Designing a minibinder against an SRPBCC family protein

A protein surface rich in valine, proline and phenylalanine offers few polar groups to steer a partner into place, so a binder must match its shape while keeping its own charges solvated or paired. That is the problem at this site on an SRPBCC family protein from the pseudomallei group, where a largely nonpolar helix adjoins several loops. All structures and binding changes here are computational predictions, not experimental observations.

The target sequence is: MSSSSRVHRKRLSWRTAASDHARSGGLPLAGAPPAPPPSKRDLRMKQQRIEIAEEFDAPVHQVFRFFSEHENLKSIFSPAKIRRISDGEPARNGVGSAREMRVPGAPPFVETVTAYQENELIEYRITRGSPLRDHLGVMRFVPIDEHRTYFHYVITFEGKVPFVAPVVRHVLEGSIRRGLGKVATRRLWG

The starting binder, with 63 residues and three helices, is: DDEELRERAIRLLRRFLRDIRDHNDDHDDDDVRDSAGRLFRLLKDDGSEEDIEAIAQALALIV

Predicted starting complex, target first:
């Protein structure tokens, strides 16, 4: 009753693009040995997954425009300072566009948009300076009607060292959920 | 400076542990708490300098 600012999560069946990026270990070929025995691979945690679903009271083009602008993402990745460092082609915020992320006390890293479908999809990866392995972020947008948008945001990654990835997932998810709540409550889309 | 980075990582981890303890509505809190405890021991008990730096860099993502 008193804490209903969080949108109720709907359990919708999703068709995720390329959901199985990890290949099953292939059979070794004769004369071509498989990868060496696991060493740091066993110490790396399972892939972490943040999955957030929200319903926003705004038309899809407003929600999409807000999240497509790189520097608006400071609203959900506080206290990171974010600066656009390259444009995409053909859309300025589309594929190839990139942002530098600066968090106090850490080296900067770069996130680059790798897929972009206007009003439907933004996909990005850390392409430089990554403190994580295999990071992928995917935002999907679906109009519920002319005035409301379903927003689905998945982030996956692994740690480079043991035990770090679950801590990162927990804190990052909490921060993003709080930021999304503020964006929706304050209606920052315009 | 590796020592300053280590100390920052310890402070961040303590803040994260307090935040985890205060928020009980996550079903995998035990796994996260265990991971944080193991990280804390690595940082305090002489994890390699490479491991300490990698941990600190990853934790800095989520300041």
């Amino acid at each position: 009753m008193s804490s209903s600012s969080r949108v109720h999560r709907k359990r919708l069946s999703w068709r995720t693009a390329a959901s199985d990026h990890a290949r099953s270990g292939g059979l070794p070929l004769a004369g071509a040995p498989p990868a060496p025995p696991p060493s740091k691979r066993d110490l790396r945690m399972k892939q972490q997954r943040i999955e957030i679903a929200e319903e926003f009271d705004a038309p899809v083009h407003q929600v999409f425009r807000f999240f497509s602008e790189h520097e608006n993402l400071k609203s959900i990745f506080s206290p990171a300072k974010i600066r656009r460092i390259s444009d995409g082609e053909p859309a300025r915020n589309g594929v190839g566009s990139a942002r530098e992320m600066r968090v106090p006390g850490a080296p900067p890293f770069v996130e680059t948009v790798t897929a972009y479908q206007e009003n439907e999809l933004i996909e990005y990866r850390i392409t430089r300076g990554s403190p994580l392995r295999d990071h992928l972020g995917v935002m999907r947008f679906v109009p519920i009607d002319e005035h409301r948008t379903y927003f689905h945001y998945v982030i996956t990654f692994e740690g480079k060292v043991p035990f770090v990835a679950p801590v990162v997932r927990h804190v990052l998810e909490g921060s993003i959920r709080r930021g999304l709540g503020k964006v929706a409550t304050r209606r920052l889309w315009g | 400076d590796d020592e300053e980075l280590r100390e920052r990582a310890i402070r961040l981890l303590r803040r994260f542990l307090r935040d985890i303890r205060d928020h009980n509505d996550d079903h995998d809190d035990d796994d996260v708490r265990d991971s944080a405890g193991r990280l804390f021991r690595l940082l305090k008990d002489d994890g390699s300098e490479e491991d300490i730096e990698a941990i600190a860099q990853a934790l800095a993502l989520i300041v």

Each variant makes its replacements in the running best binder, initially this starting design, and is compared with it.

The first variant changes arginine 33 to leucine and leucine 61 to glutamate, and is predicted to be deleterious. Binder Arg33 has no lasting target contact, whereas Leu61, on the third helix, rests against target Phe109, Pro131 and Leu132. The variant cannot be placed reliably on the target. A carboxylate would be poorly solvated in that nonpolar patch, making glutamate the likelier cause.

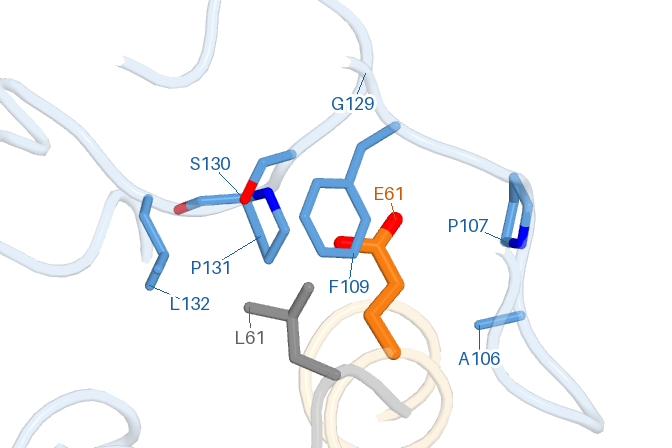
Binder leucine 61 to glutamate near target Phe109, Pro131 and Leu132, with the old side chain gray, the new one orange and target residues blue. Each close-up shows one of several predicted models, with close polar atoms joined by dashes; a bond that most other predictions lack is treated as absent in the text.

Changing isoleucine 20 to alanine, leucine 39 to proline and leucine 61 to methionine is expected to hurt. In the running best, Ile20 grazes target His170, and Leu39, on the second helix, lies against target Phe163, Val164 and Val167. No dependable binding arrangement emerges for the variant. Proline lacks the amide hydrogen a helix needs and may distort this one, though the other replacements could contribute.

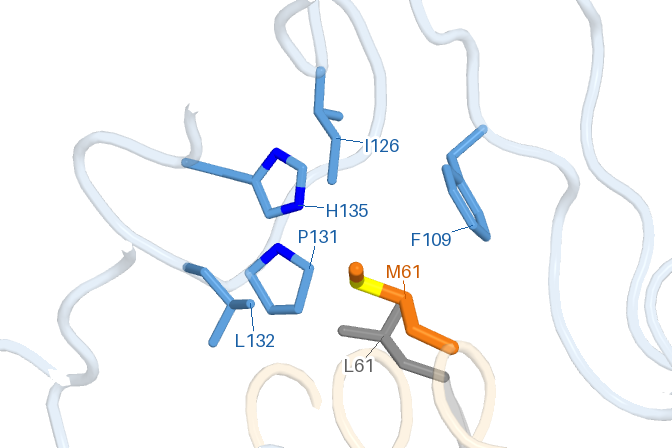
Binder leucine 61 to methionine near target Phe109, Pro131 and Leu132.

Aspartate 29 to asparagine, aspartate 51 to asparagine and isoleucine 62 to valine are together predicted to be neutral. Binder loop residue 29 still only brushes target His170, while residue 51 settles closer to target Val161. The shorter Val62 keeps target Val171 and exchanges Leu172 for Val168, apparently trading one nonpolar neighbor for a similar one. The starting design remains the running best.

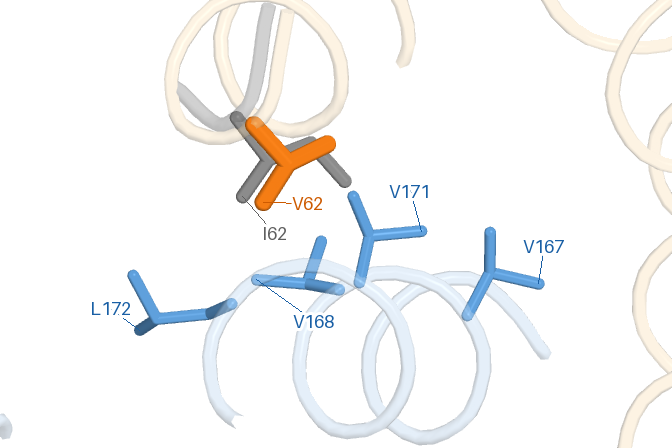
Binder isoleucine 62 to valine among target Val167, Val168, Val171 and Leu172.

The next variant changes arginine 8 to leucine, aspartate 26 to glutamate and glutamine 57 to asparagine, and is expected to make little difference. Binder Leu8 meets target Gly105 and Asn57 meets target Pro131, both only lightly touched before. Loop residue 26 has no steady contact in either form. These small additions seem to count for little, and none is kept.

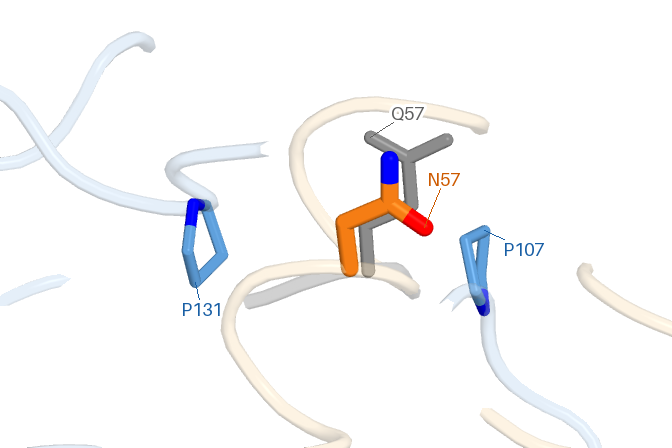
Binder glutamine 57 to asparagine beside target Pro107 and Pro131.

A neutral result is predicted for leucine 42 to tyrosine, glutamine 57 to asparagine and leucine 61 to tyrosine. Binder Tyr61 keeps target Phe109 and Pro131, reaches Val103 and Ala106 in place of Leu132, and hydrogen bonds to the backbone of Pro107, which Asn57 also contacts. However, binder residue 42 loses its faint touch on target Phe163, Leu39 leaves target Val167, and Ile62 leaves target Leu172. An aromatic ring appears to fit at 61, but gains and losses may cancel, and the running best stands.

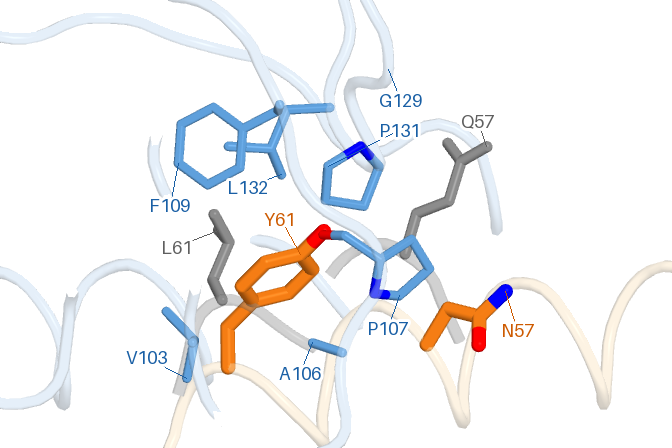
Binder leucine 61 to tyrosine and glutamine 57 to asparagine near target Val103, Pro107, Phe109 and Pro131.

Isoleucine 20 to valine, valine 32 to alanine and alanine 54 to isoleucine are jointly expected to help. Binder Val20 now rests on target His170, Ala32 retains target Pro166 and His170, and Ile54 presents a larger nonpolar side chain to target Val161. The binder's unchanged Asp29 gains a hydrogen bond to His170, and its Asp51 closes on Val161. Smaller side chains at 20 and 32 may let the histidine approach, although credit cannot be divided among the replacements. This variant becomes the running best.

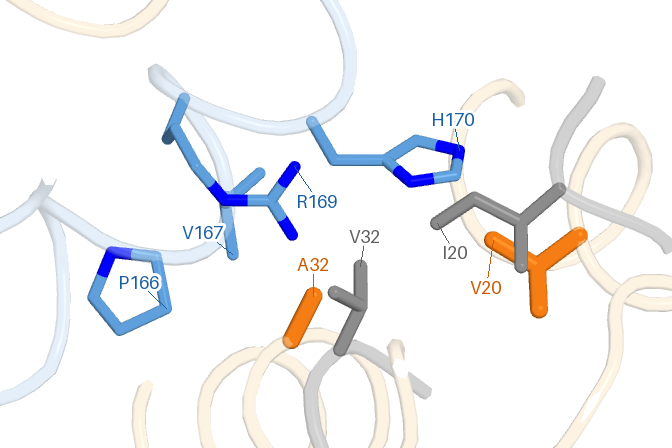
Binder valine 32 to alanine and isoleucine 20 to valine near target Pro166 and His170.

Phenylalanine 16 to methionine with leucine 39 to phenylalanine is predicted to be strongly deleterious. Binder Phe16, on the first helix, covers target Val167, His170 and Val171, while Leu39 fits against target Phe163, Val164 and Val167. The variant's position on the target is uncertain. Both new residues are nonpolar, so shape is the probable difficulty: a broad ring is lost at 16, and one is added at 39, where it may not fit.

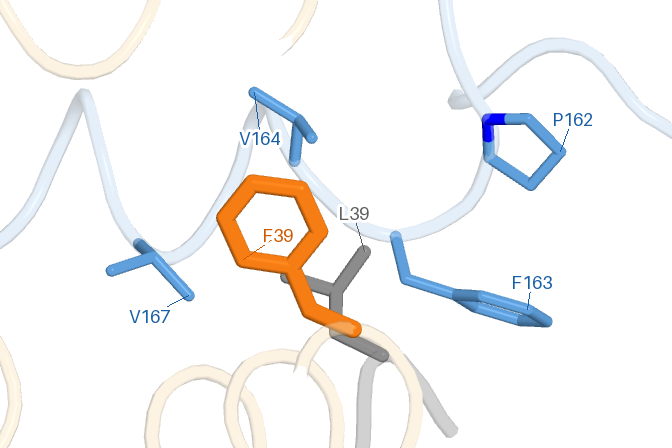
Binder leucine 39 to phenylalanine near target Phe163, Val164 and Val167.

Changing aspartate 31 to glutamate, serine 35 to alanine and arginine 38 to glutamate, all on the second helix, is predicted to be beneficial. Binder Glu31 preserves the salt bridge to target Lys46, and its longer side chain adds a hydrogen bond to Gln48 and contacts with Leu43 and Pro166. Ala35 still faces target Phe163 and Pro166, now without a hydroxyl to bury, and Glu38 stays against Phe163. Elsewhere, binder Ile54 gains target Pro131, and Leu61 swaps target Leu132 for Val103. Greater reach at 31 and a nonpolar, helix-favoring residue at 35 are plausible explanations. All three replacements enter the running best.

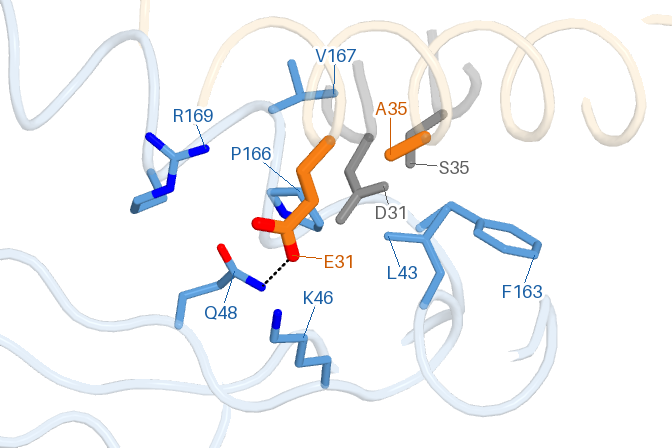
Binder aspartate 31 to glutamate and serine 35 to alanine near target Lys46, Gln48, Phe163 and Pro166.

Alanine 32 to proline, alanine 35 to phenylalanine and glutamate 38 to aspartate are expected to hurt badly. The original binder residues line target His170, Pro166 and Phe163, and the variant yields no trustworthy complex. Proline and aspartate both favor helices less than the residues they replace, and phenylalanine probably needs more room than position 35 offers.

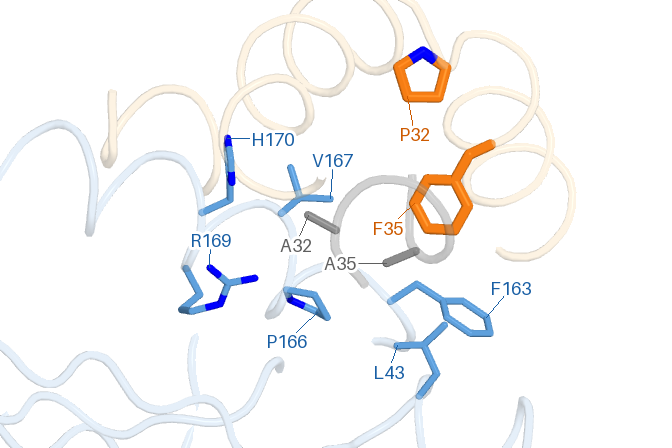
Binder alanine 35 to phenylalanine and alanine 32 to proline, overlaid on the earlier design's pose near target Phe163, Pro166 and His170.

For aspartate 34 to tyrosine with alanine 58 to glutamate, the prediction is strongly deleterious. Binder Tyr34 reaches target Lys40 and Leu43, where aspartate only skims Leu43. Glu58 keeps alanine's neighbors, target Pro131 and Val164, adds Leu132 and Gly159, and hydrogen bonds to the backbone of Lys160. Meanwhile, binder Ile54 and Gln57 lose Pro131, among other shifts. The added contacts probably cannot repay the cost of burying a charge at 58, though tyrosine may share the blame.

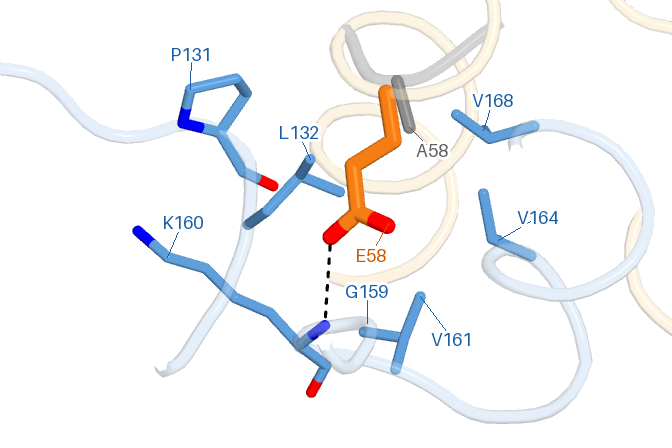
Binder alanine 58 to glutamate among target Pro131, Leu132, Lys160 and Val164.

The variant with aspartate 29 to histidine, leucine 39 to methionine and leucine 61 to alanine is expected to hurt greatly. It replaces the binder carboxylate that hydrogen bonds to target His170, alters the side chain against target Phe163 and Val164, and truncates the one against target Val103, Phe109 and Pro131. Its docking is too uncertain to read new contacts. Disturbing these separate footholds together may leave too little to orient the binder.

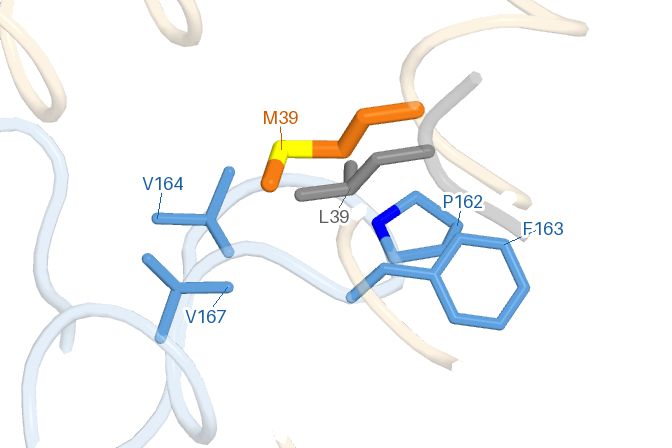
Binder leucine 39 to methionine near target Phe163 and Val164.

Leucine 39 to isoleucine and alanine 58 to glycine are predicted to be highly deleterious as a pair. Binder Ile39 retains target Phe163 and Val164, but Gly58 makes only glancing contact with target Pro131 and Val164, which alanine meets firmly, and with Val168. Binder Asp51 and Ile55 lose target Val161, and Arg8 loses a hydrogen bond to the backbone of target Gly105. Glycine may leave a gap and loosen the third helix, although isoleucine's different branching could also matter.

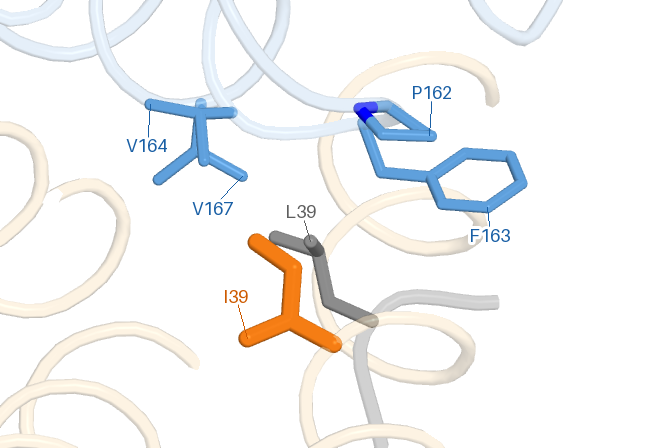
Binder leucine 39 to isoleucine near target Phe163 and Val164.

Lengthening two acids, aspartate 34 to glutamate and aspartate 51 to glutamate, is predicted to be neutral. Binder Glu34 leans more fully on target Leu43, Glu51 stays with target Val161, and Leu39 regains target Val167. Hydrogen bonds from binder Arg8 to target Gly105 and from binder Glu31 to target Gln48 disappear, perhaps offsetting those gains. Neither replacement is carried forward.

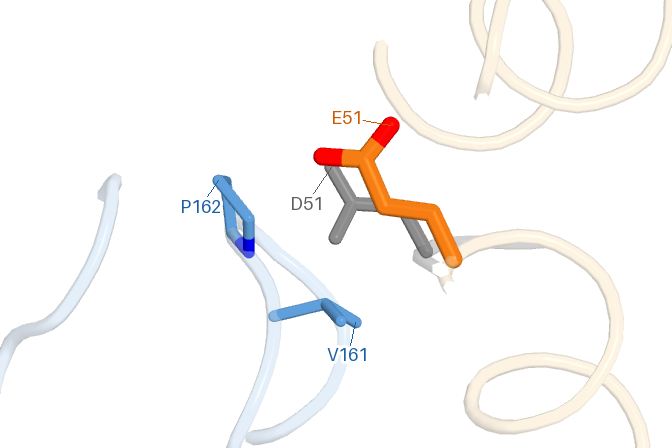
Binder aspartate 51 to glutamate beside target Val161 and Pro162.

Phenylalanine 16 to glutamine with aspartate 28 to asparagine is expected to hurt. Binder Gln16 holds target Val171 but gives up Val167 and His170, and binder Leu61 slips from target Val103. Loop residue 28 has no persistent contact before or after. Loss of the ring is therefore the likelier cause, consistent with the earlier variant carrying methionine at 16.

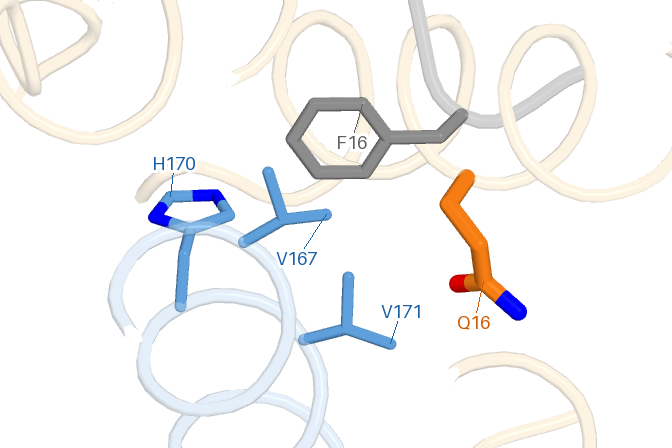
Binder phenylalanine 16 to glutamine near target Val167, His170 and Val171.

Glutamine 57 to aspartate with alanine 58 to valine is predicted to be beneficial. Binder Asp57 keeps target Pro107 but leaves Pro131, which binder Ile54 also releases. Val58 sits against target Pro131 and Val164, as alanine does. The contacts alone do not explain the gain, but valine may fill the space better without adding charge, which would fit the variants with glycine and glutamate here. Both replacements join the running best.

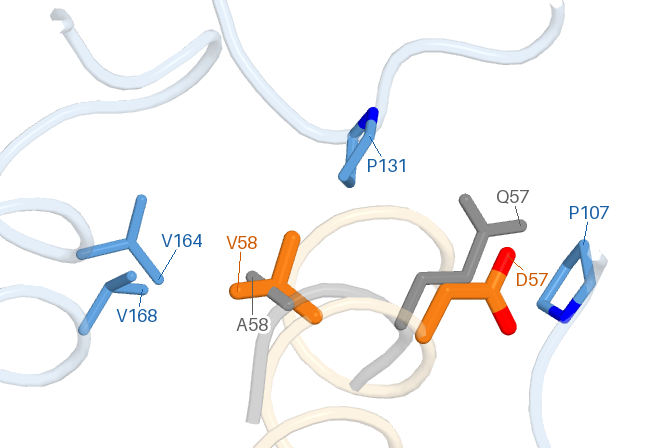
Binder alanine 58 to valine and glutamine 57 to aspartate near target Pro107, Pro131 and Val164.

This design is the best overall, with a confidently modelled interface and predicted binding far better than the start. It carries Val20, Glu31, Ala32, Ala35, Glu38, Ile54, Asp57 and Val58.

Its sequence is: DDEELRERAIRLLRRFLRDVRDHNDDHDDDEARDAAGELFRLLKDDGSEEDIEIIADVLALIV

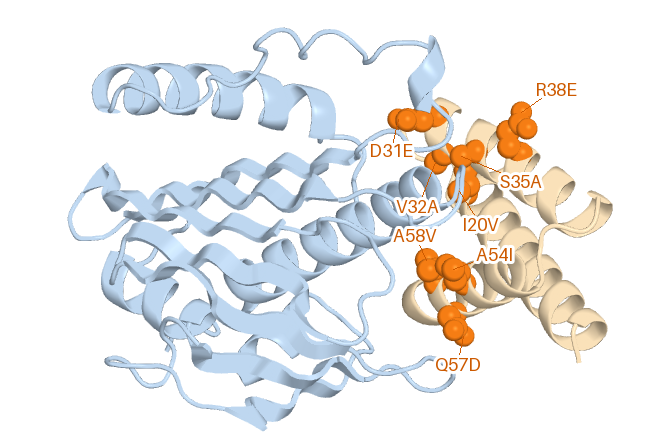
The whole final complex, with the target pale blue, the binder pale orange and side chains that differ from the start as orange spheres.

The predictions favor a close-fitting nonpolar center, though every replacement comes in a group and individual preferences remain inferences. On the binder, they favor phenylalanine at 16 over target Val167, His170 and Val171, and leucine at 39 against target Phe163 and Val164. Position 61 suits a large side chain, leucine or possibly tyrosine, against target Phe109 and Pro131. Valine at 58 and isoleucine at 54 and 62 complete the third helix's nonpolar face, while valine at 20 and alanine at 32 and 35 leave room for target His170, Pro166 and Phe163.

At the rim, the predictions favor acids with partners: binder Glu31 reaches target Lys46 and Gln48, and binder Asp29 meets target His170 and, in the final model, forms a salt bridge with Arg169. They argue against charge at binder positions 58 and 61, cutting those side chains back to glycine and alanine respectively, removing the ring at 16, exchanging the leucine at 39, adding bulk at 35, or putting proline in the second helix.